Mutating a minibinder against the ribosomal silencing factor RsfS

The starting design was a helical minibinder of 91 residues that lay against RsfS from Veillonella, using its third and fourth helices and the loop between them. All structures here were computed, and every statement about binding is a prediction from a modelled interface, not a measurement.

Target sequence: MKEKQDIKKITLALAQAGFDKKGTDIEIMDLEGLSSLADYFVLVSASNVKQAQSIADEIEDKGAEEGVTVLHREGYHEGEWILLDFGDIICHVFGGKETRTFYGLEQLWSDAARVEFVGA

Starting design: MEEIRRMFEEMLEGVEKYDLDKVEEKFKELVELVEELTDDEDEREMARKYFNEFKFFVSIKDEYPEPFIKTLSRTLVRKLYRLAMKIARRR

The two are predicted to dock like this:
């Protein structure tokens, strides 16, 4: 099992991959003490389905470079809400801000600490 | 070990078919098995936590898209499976 700091480093790399493909509103949620689902959620917005798929592809590639494999992927074809499950990290790529705002994932875990991310 | 793997595969199939009530029944059975197999109260509490979270996501499934509920459900099924297998291998 990877240590929490190692998982955080990988999480930041996945967020950077989203930024590199021009994803917006990138947030990292630390779920410690709130949920067993994962250590971190990464949230990324795209302008449309094709961009969401491109972002998801880049995140998968970055994960492989960091030694983490996507265990399962949901929603890729429709691209409105793509979920990439890396085990300790789950990445959420939204094909439009309307879906993200409507479901309010950030509000479902509103108590989660945010990890600072500044895209380079 | 064979029983745990079979339960896991059945639960994954149930998530894929979105038959979450069936998954919940099998999830509960595996939690009970974990509680019988381990002497470690922390492991028992972890299994119960996974189950409570699973039940919560089933309870809100009509408010969220299937990809979201399926992802979270599969994650919890896998975590319970990993815990159960860890305990079983130790015996």

On binder helix 3, Glu53 hydrogen-bonded to Ser35 and Ser36 in a target loop, while Phe57 rested against target Leu37 and Trp109. Binder Tyr64 and Pro65, in the connecting loop, covered target Trp81 and Tyr103. Helix 4 set Phe68 into a largely hydrophobic patch and paired Arg74 with the target's Glu74. Each mutant was compared with the reference, meaning the best design up to that point.

Phe68→Ile, on helix 4, ranked far lower than the starting design. The phenylalanine had touched target Trp81, His92, Leu105, Leu108 and Trp109, whereas isoleucine reached only Trp81 and Leu83. The shorter, branched side chain probably left this patch poorly filled.

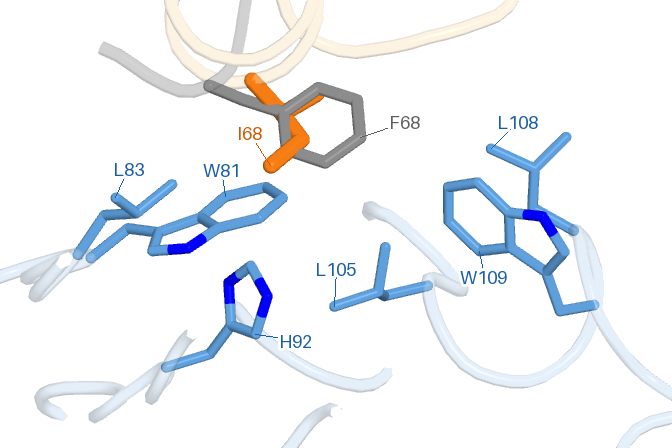
Phe68→Ile near target Trp81, His92 and Trp109, with the old side chain gray, the new one orange and target residues blue. Only one of the repeated predictions is pictured each time, with dashes for its possible hydrogen bonds; the text counts only contacts that most of the models share.

Glu53→Gln, on helix 3, gave a predicted loss. Glutamate had hydrogen-bonded to target Ser35 and Ser36, including the Ser36 backbone, but glutamine only grazed that loop. Since the two are similar in size, the charged carboxylate seemed to matter as a hydrogen-bond acceptor.

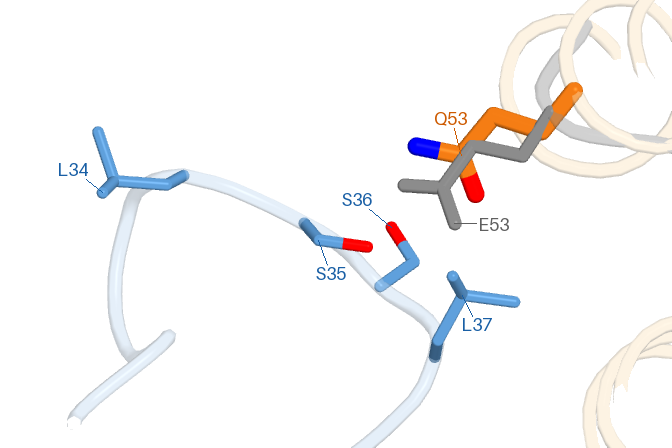
Glu53→Gln beside target Ser35, Ser36 and Leu37.

With Arg74→Tyr on helix 4, the modelled interface improved, and this mutant became the reference. Tyrosine still lay against target His72 but gave up arginine's hydrogen bond to it and the salt bridge to target Glu74. An aromatic ring may have suited the histidine, though the contacts alone did not explain the gain.

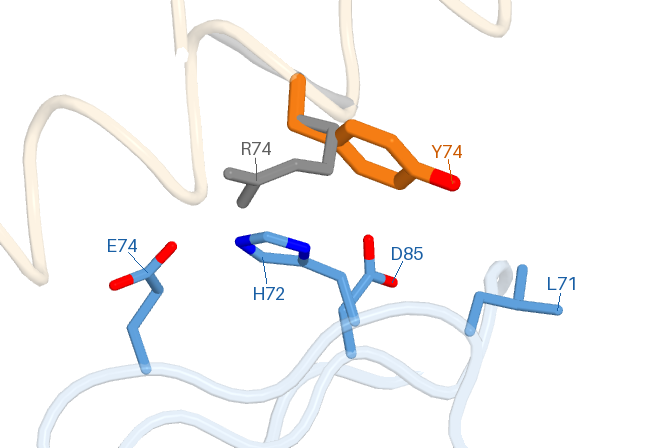
Arg74→Tyr with target His72, Glu74 and Asp85.

Glu53→Ser was far inferior to the new reference by the score. Serine made a hydrogen bond to target Ser36 but lost those to Ser35 and the Ser36 backbone. It was probably too short to engage the loop as glutamate had.

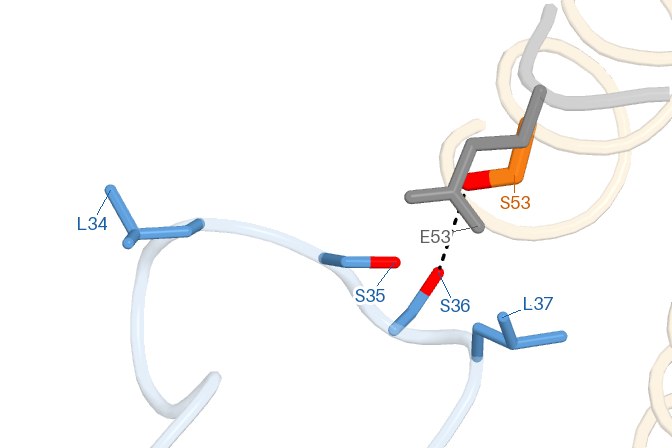
Glu53→Ser at the target loop from Leu34 to Ser36 and Leu37.

Tyr50→Phe, on helix 3, ranked about level with the reference and was not kept. Either ring leaned on target Ser36, suggesting that the tyrosine hydroxyl added little.

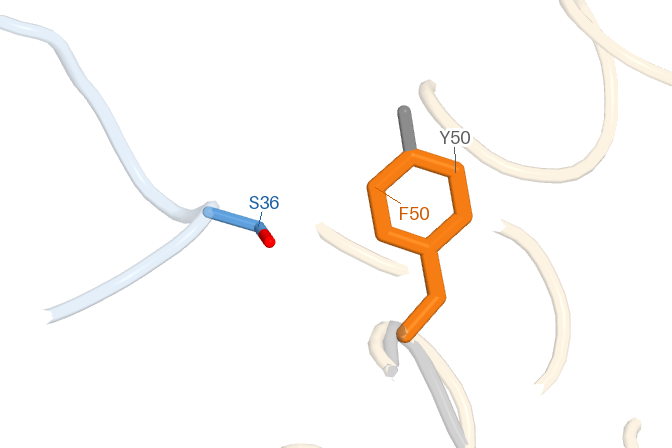
Tyr50→Phe next to target Ser36.

Glu53→Tyr, Arg78→His and Lys79→Leu together produced a large predicted loss. In the reference, Glu53 held the target's serine loop, while on helix 4 Arg78 touched target Leu71 and formed a salt bridge with Asp85, and Lys79 lay against target Ser36 and Leu37. The mutant could not be placed reliably on the target, so its contacts were unknown, and this result could not apportion the loss among the mutations.

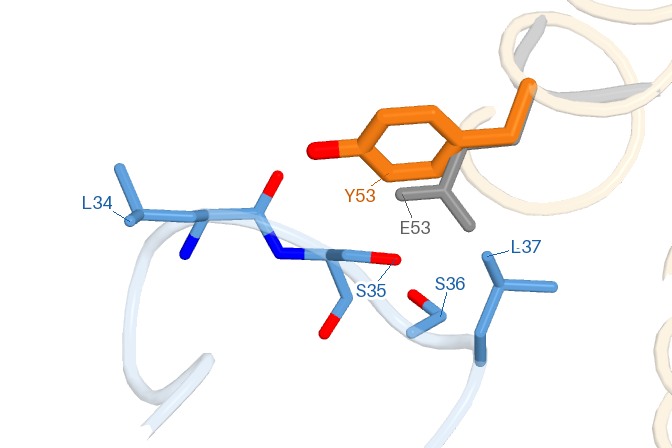
Glu53→Tyr near target Ser35 and Ser36, with the mutant superimposed on the earlier design's pose.

Thr71→Tyr, on helix 4, ranked far lower. Threonine had touched target Leu83; tyrosine kept that contact, reached target His72 and Asp85, and hydrogen-bonded to the aspartate. Elsewhere, some contacts formed while others broke, including binder Pro67 with target Gly75 and binder Phe68 with target His92. The bulky ring may have disturbed its neighbors' fit, and its added contacts were a poor guide to the outcome.

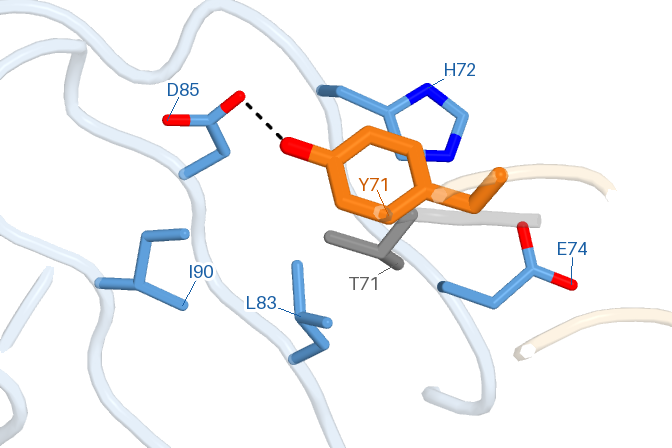
Thr71→Tyr among target His72, Leu83 and Asp85.

The modelled interface deteriorated with Glu53→Asp. Aspartate retained the charge and bonded to target Ser36 and its backbone, but no longer reached Ser35. Binder Lys79 gained a salt bridge to target Asp88, while binder Phe68 lost touch with target Leu108. Glutamate's length therefore appeared to matter along with its charge.

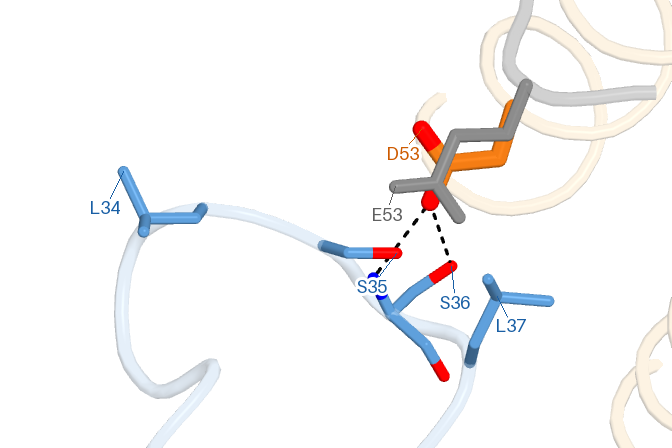
Glu53→Asp alongside target Ser35 and Ser36.

Pro67→Lys, near the start of helix 4, was inferior by the score. Proline had rested on target Glu74 and Gly75, while lysine touched Glu74, Trp81 and Leu83 and hydrogen-bonded to the Trp81 backbone. However, binder Tyr64, Phe68 and Lys70 parted from target Trp81, Leu108 and Glu74, respectively. The rigid proline may have helped position these neighbors.

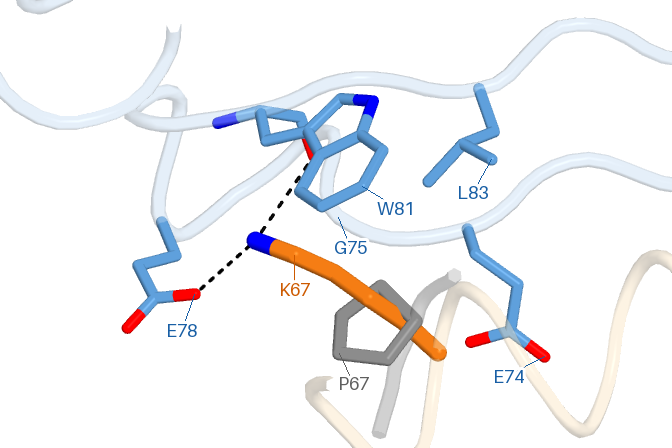
Pro67→Lys with target Glu74, Gly75, Trp81 and Leu83.

Glu53→Tyr on its own brought a large predicted loss. The ring merely brushed target Ser35, Ser36 and Leu37 and replaced none of glutamate's hydrogen bonds. This mutation could thus have sufficed to sink the earlier triple mutant, although the effects of its partners there remained unknown.

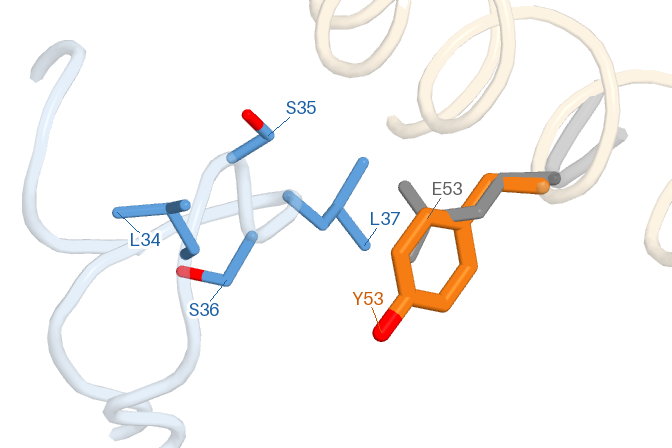
Glu53→Tyr beside target Ser35, Ser36 and Leu37.

With Phe68→Asp, the modelled interface deteriorated sharply. Aspartate touched target Trp81 and Tyr103, giving up the ring's contacts with His92, Leu105, Leu108 and Trp109. The binder also shifted, bringing its Pro65 onto target Phe102, its Thr71 onto target Trp81 and its Leu72 onto target Trp109. Placing a carboxylate against so nonpolar a surface probably cost more than these contacts returned.

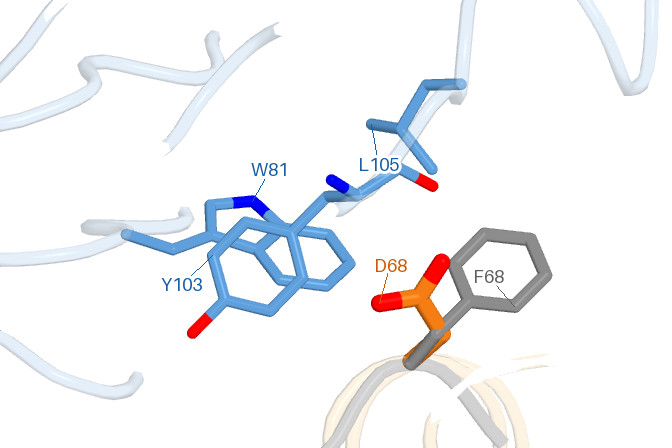
Phe68→Asp near target Trp81, Tyr103 and Leu105, with the old binder overlaid on the new pose.

Thr71→His ranked far lower. Histidine added target Asp85 to the existing Leu83 contact, but binder Pro67 came away from target Glu74 and Gly75. As with tyrosine, a ring here seemed to unseat the start of helix 4.

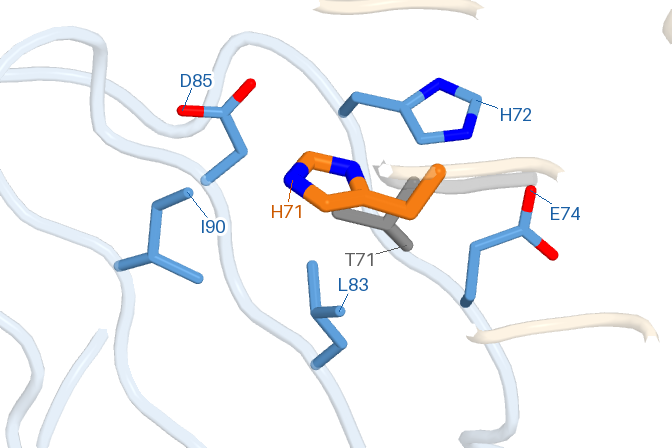
Thr71→His among target Glu74, Leu83 and Asp85.

The combination of Val58→Ala, Tyr64→Arg and Phe68→Val ranked higher and became the reference. Position 58, on helix 3, had no lasting target contact before or after. In the loop, Arg64 lay against target Leu108, whereas tyrosine had covered Trp81 and Tyr103. Val68 now touched those two target rings in place of phenylalanine's broader patch.

The binder shifted as well: its Pro65 moved from target Trp81 to Phe102, its Pro67 met target Tyr103, and its Thr71 met target Trp81. Binder Glu16 also left the vicinity of the like-charged target Glu74. The new seating may explain why a small residue was tolerated at 68 when isoleucine alone had fared badly, but no single mutation could be credited.

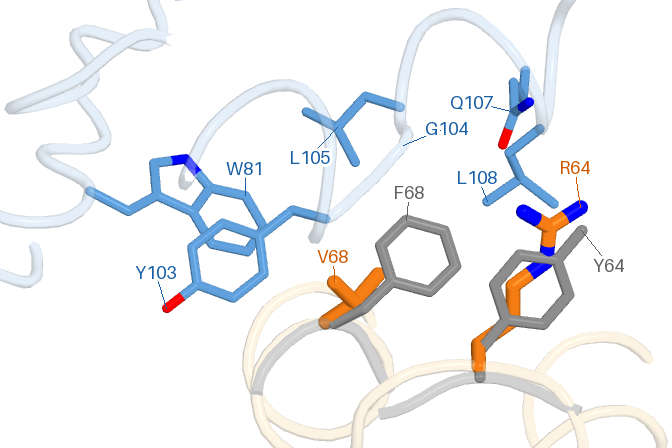
Phe68→Val and Tyr64→Arg near target Trp81, Tyr103 and Leu108, with the old binder overlaid on the new pose.

Val68→Leu left the ranking essentially unchanged, so valine stayed. Leucine kept the contacts with target Trp81 and Tyr103 and added Leu105. In this pose, either aliphatic side chain appeared adequate.

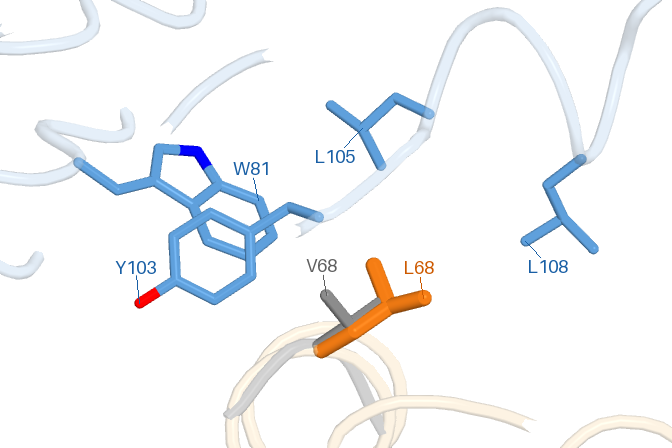
Val68→Leu with target Trp81, Tyr103 and Leu105.

Tyr74→Arg, a return to the original residue, gave a predicted gain and was carried forward. In the shifted binder, tyrosine had scarcely reached target Glu74, whereas arginine lay against it and formed a salt bridge. The preference at this position had reversed, probably because tyrosine no longer had target His72 to rest on.

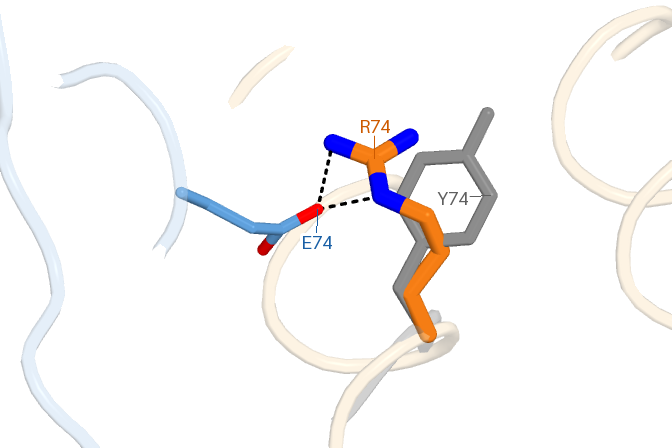
Tyr74→Arg beside target Glu74.

Lys49→Ala, on helix 3, was about equal by the score and was not adopted. Both residues made only glancing contact with target Ser36, so shortening the side chain presumably removed little from the interface.

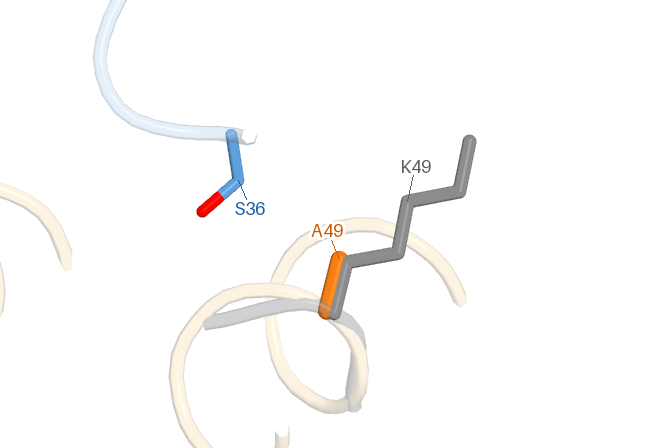
Lys49→Ala near target Ser36.

Thr71→Val made no appreciable difference to the ranking, and threonine remained. Both side chains sat against target Trp81. Valine has nearly threonine's shape without its hydroxyl, which suggested that a compact fit mattered more here than polarity.

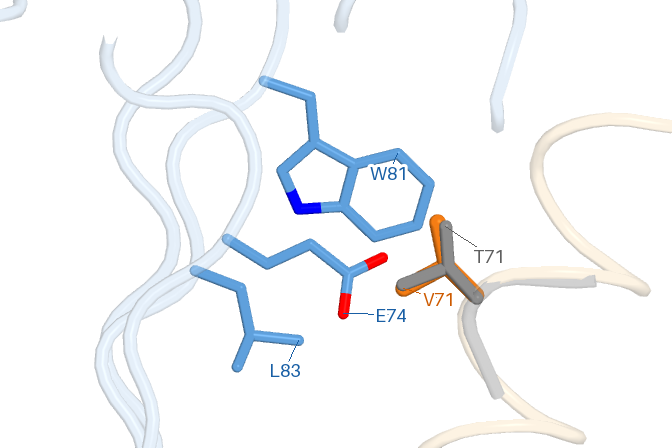
Thr71→Val with target Glu74, Trp81 and Leu83.

Tyr18→Leu, in a binder loop, ranked about the same and left the reference unchanged. Neither residue made sustained contact with the target. Binder Pro65 picked up a contact with target Tyr103, without evident benefit.

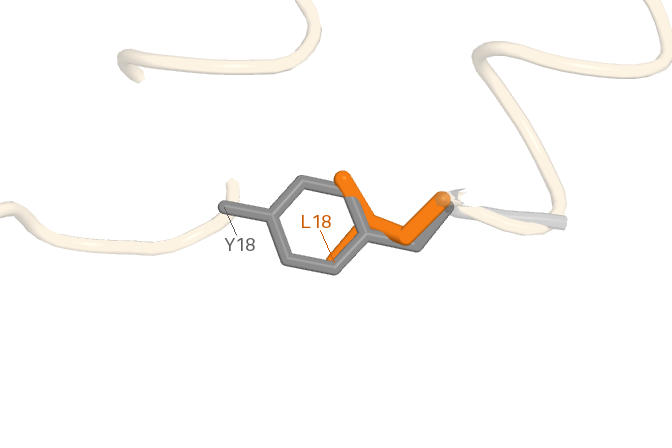
Tyr18→Leu, with no target residue near enough to be drawn.

Arg64→His, Leu72→Trp and Arg82→Thr together were inferior by the score. On helix 4, Leu72 had touched target Trp109, and tryptophan extended this to target Leu37, Phe41, Trp81, His92, Leu105 and Leu108. Yet His64 kept little of arginine's contact with target Leu108, and Thr82 gave up both the contact with target Leu71 and the salt bridge to Asp85. Binder Lys79 lost its bridge to that aspartate too. The lost charge pairs may have outweighed the added packing, though the mutations were not tested separately.

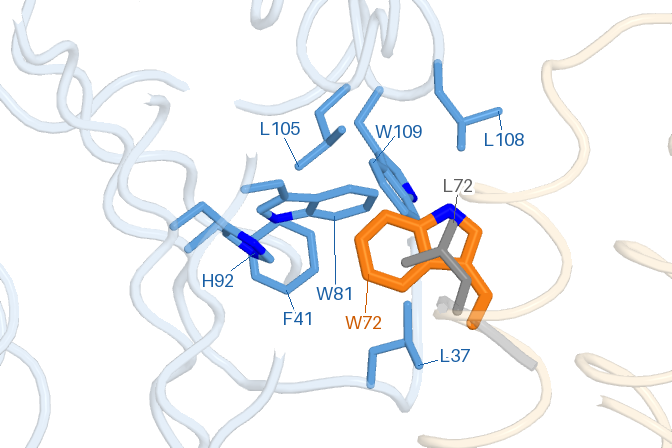
Leu72→Trp among target Leu37, Phe41, Trp81, His92 and Trp109.

The best design overall was the reference obtained by restoring Arg74, which differed from the start by Val58→Ala, Tyr64→Arg and Phe68→Val. It ranked far higher than the starting design, and its interface was predicted with confidence.

Final design: MEEIRRMFEEMLEGVEKYDLDKVEEKFKELVELVEELTDDEDEREMARKYFNEFKFFASIKDERPEPVIKTLSRTLVRKLYRLAMKIARRR

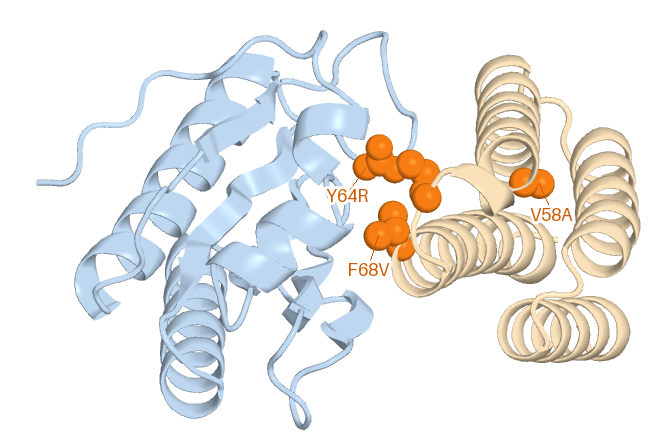
The whole final complex, with the target pale blue, the binder pale orange and the side chains that differ from the start as orange spheres.

The predictions favored a binder with glutamate at position 53, where it had both the reach and the charge to hydrogen-bond with target Ser35 and Ser36. They also favored covering the target's hydrophobic surface: binder Phe57, Thr75 and Leu76 met target Leu37, binder Phe57 and Leu72 met target Trp109, and binder Phe56 and Arg64 met target Leu108. Binder Pro65 and Pro67 lay on target Phe102 and Tyr103. In the final pose, valine or leucine served at 68 and a compact threonine or valine at 71, both against target Trp81. Along helix 4, the favored design offered long, positively charged side chains, with Arg74 paired to target Glu74 and both Lys79 and Arg82 to target Asp85.

The changes to avoid, as modelled in the original pose, were replacing binder Glu53, putting a ring at 71 or lysine at 67, and exchanging Phe68 alone for isoleucine or aspartate. Combinations that removed salt bridges to target Asp85 also ranked lower. At binder positions 68 and 74, the side chain the predictions favored appeared to depend on how the whole binder sat.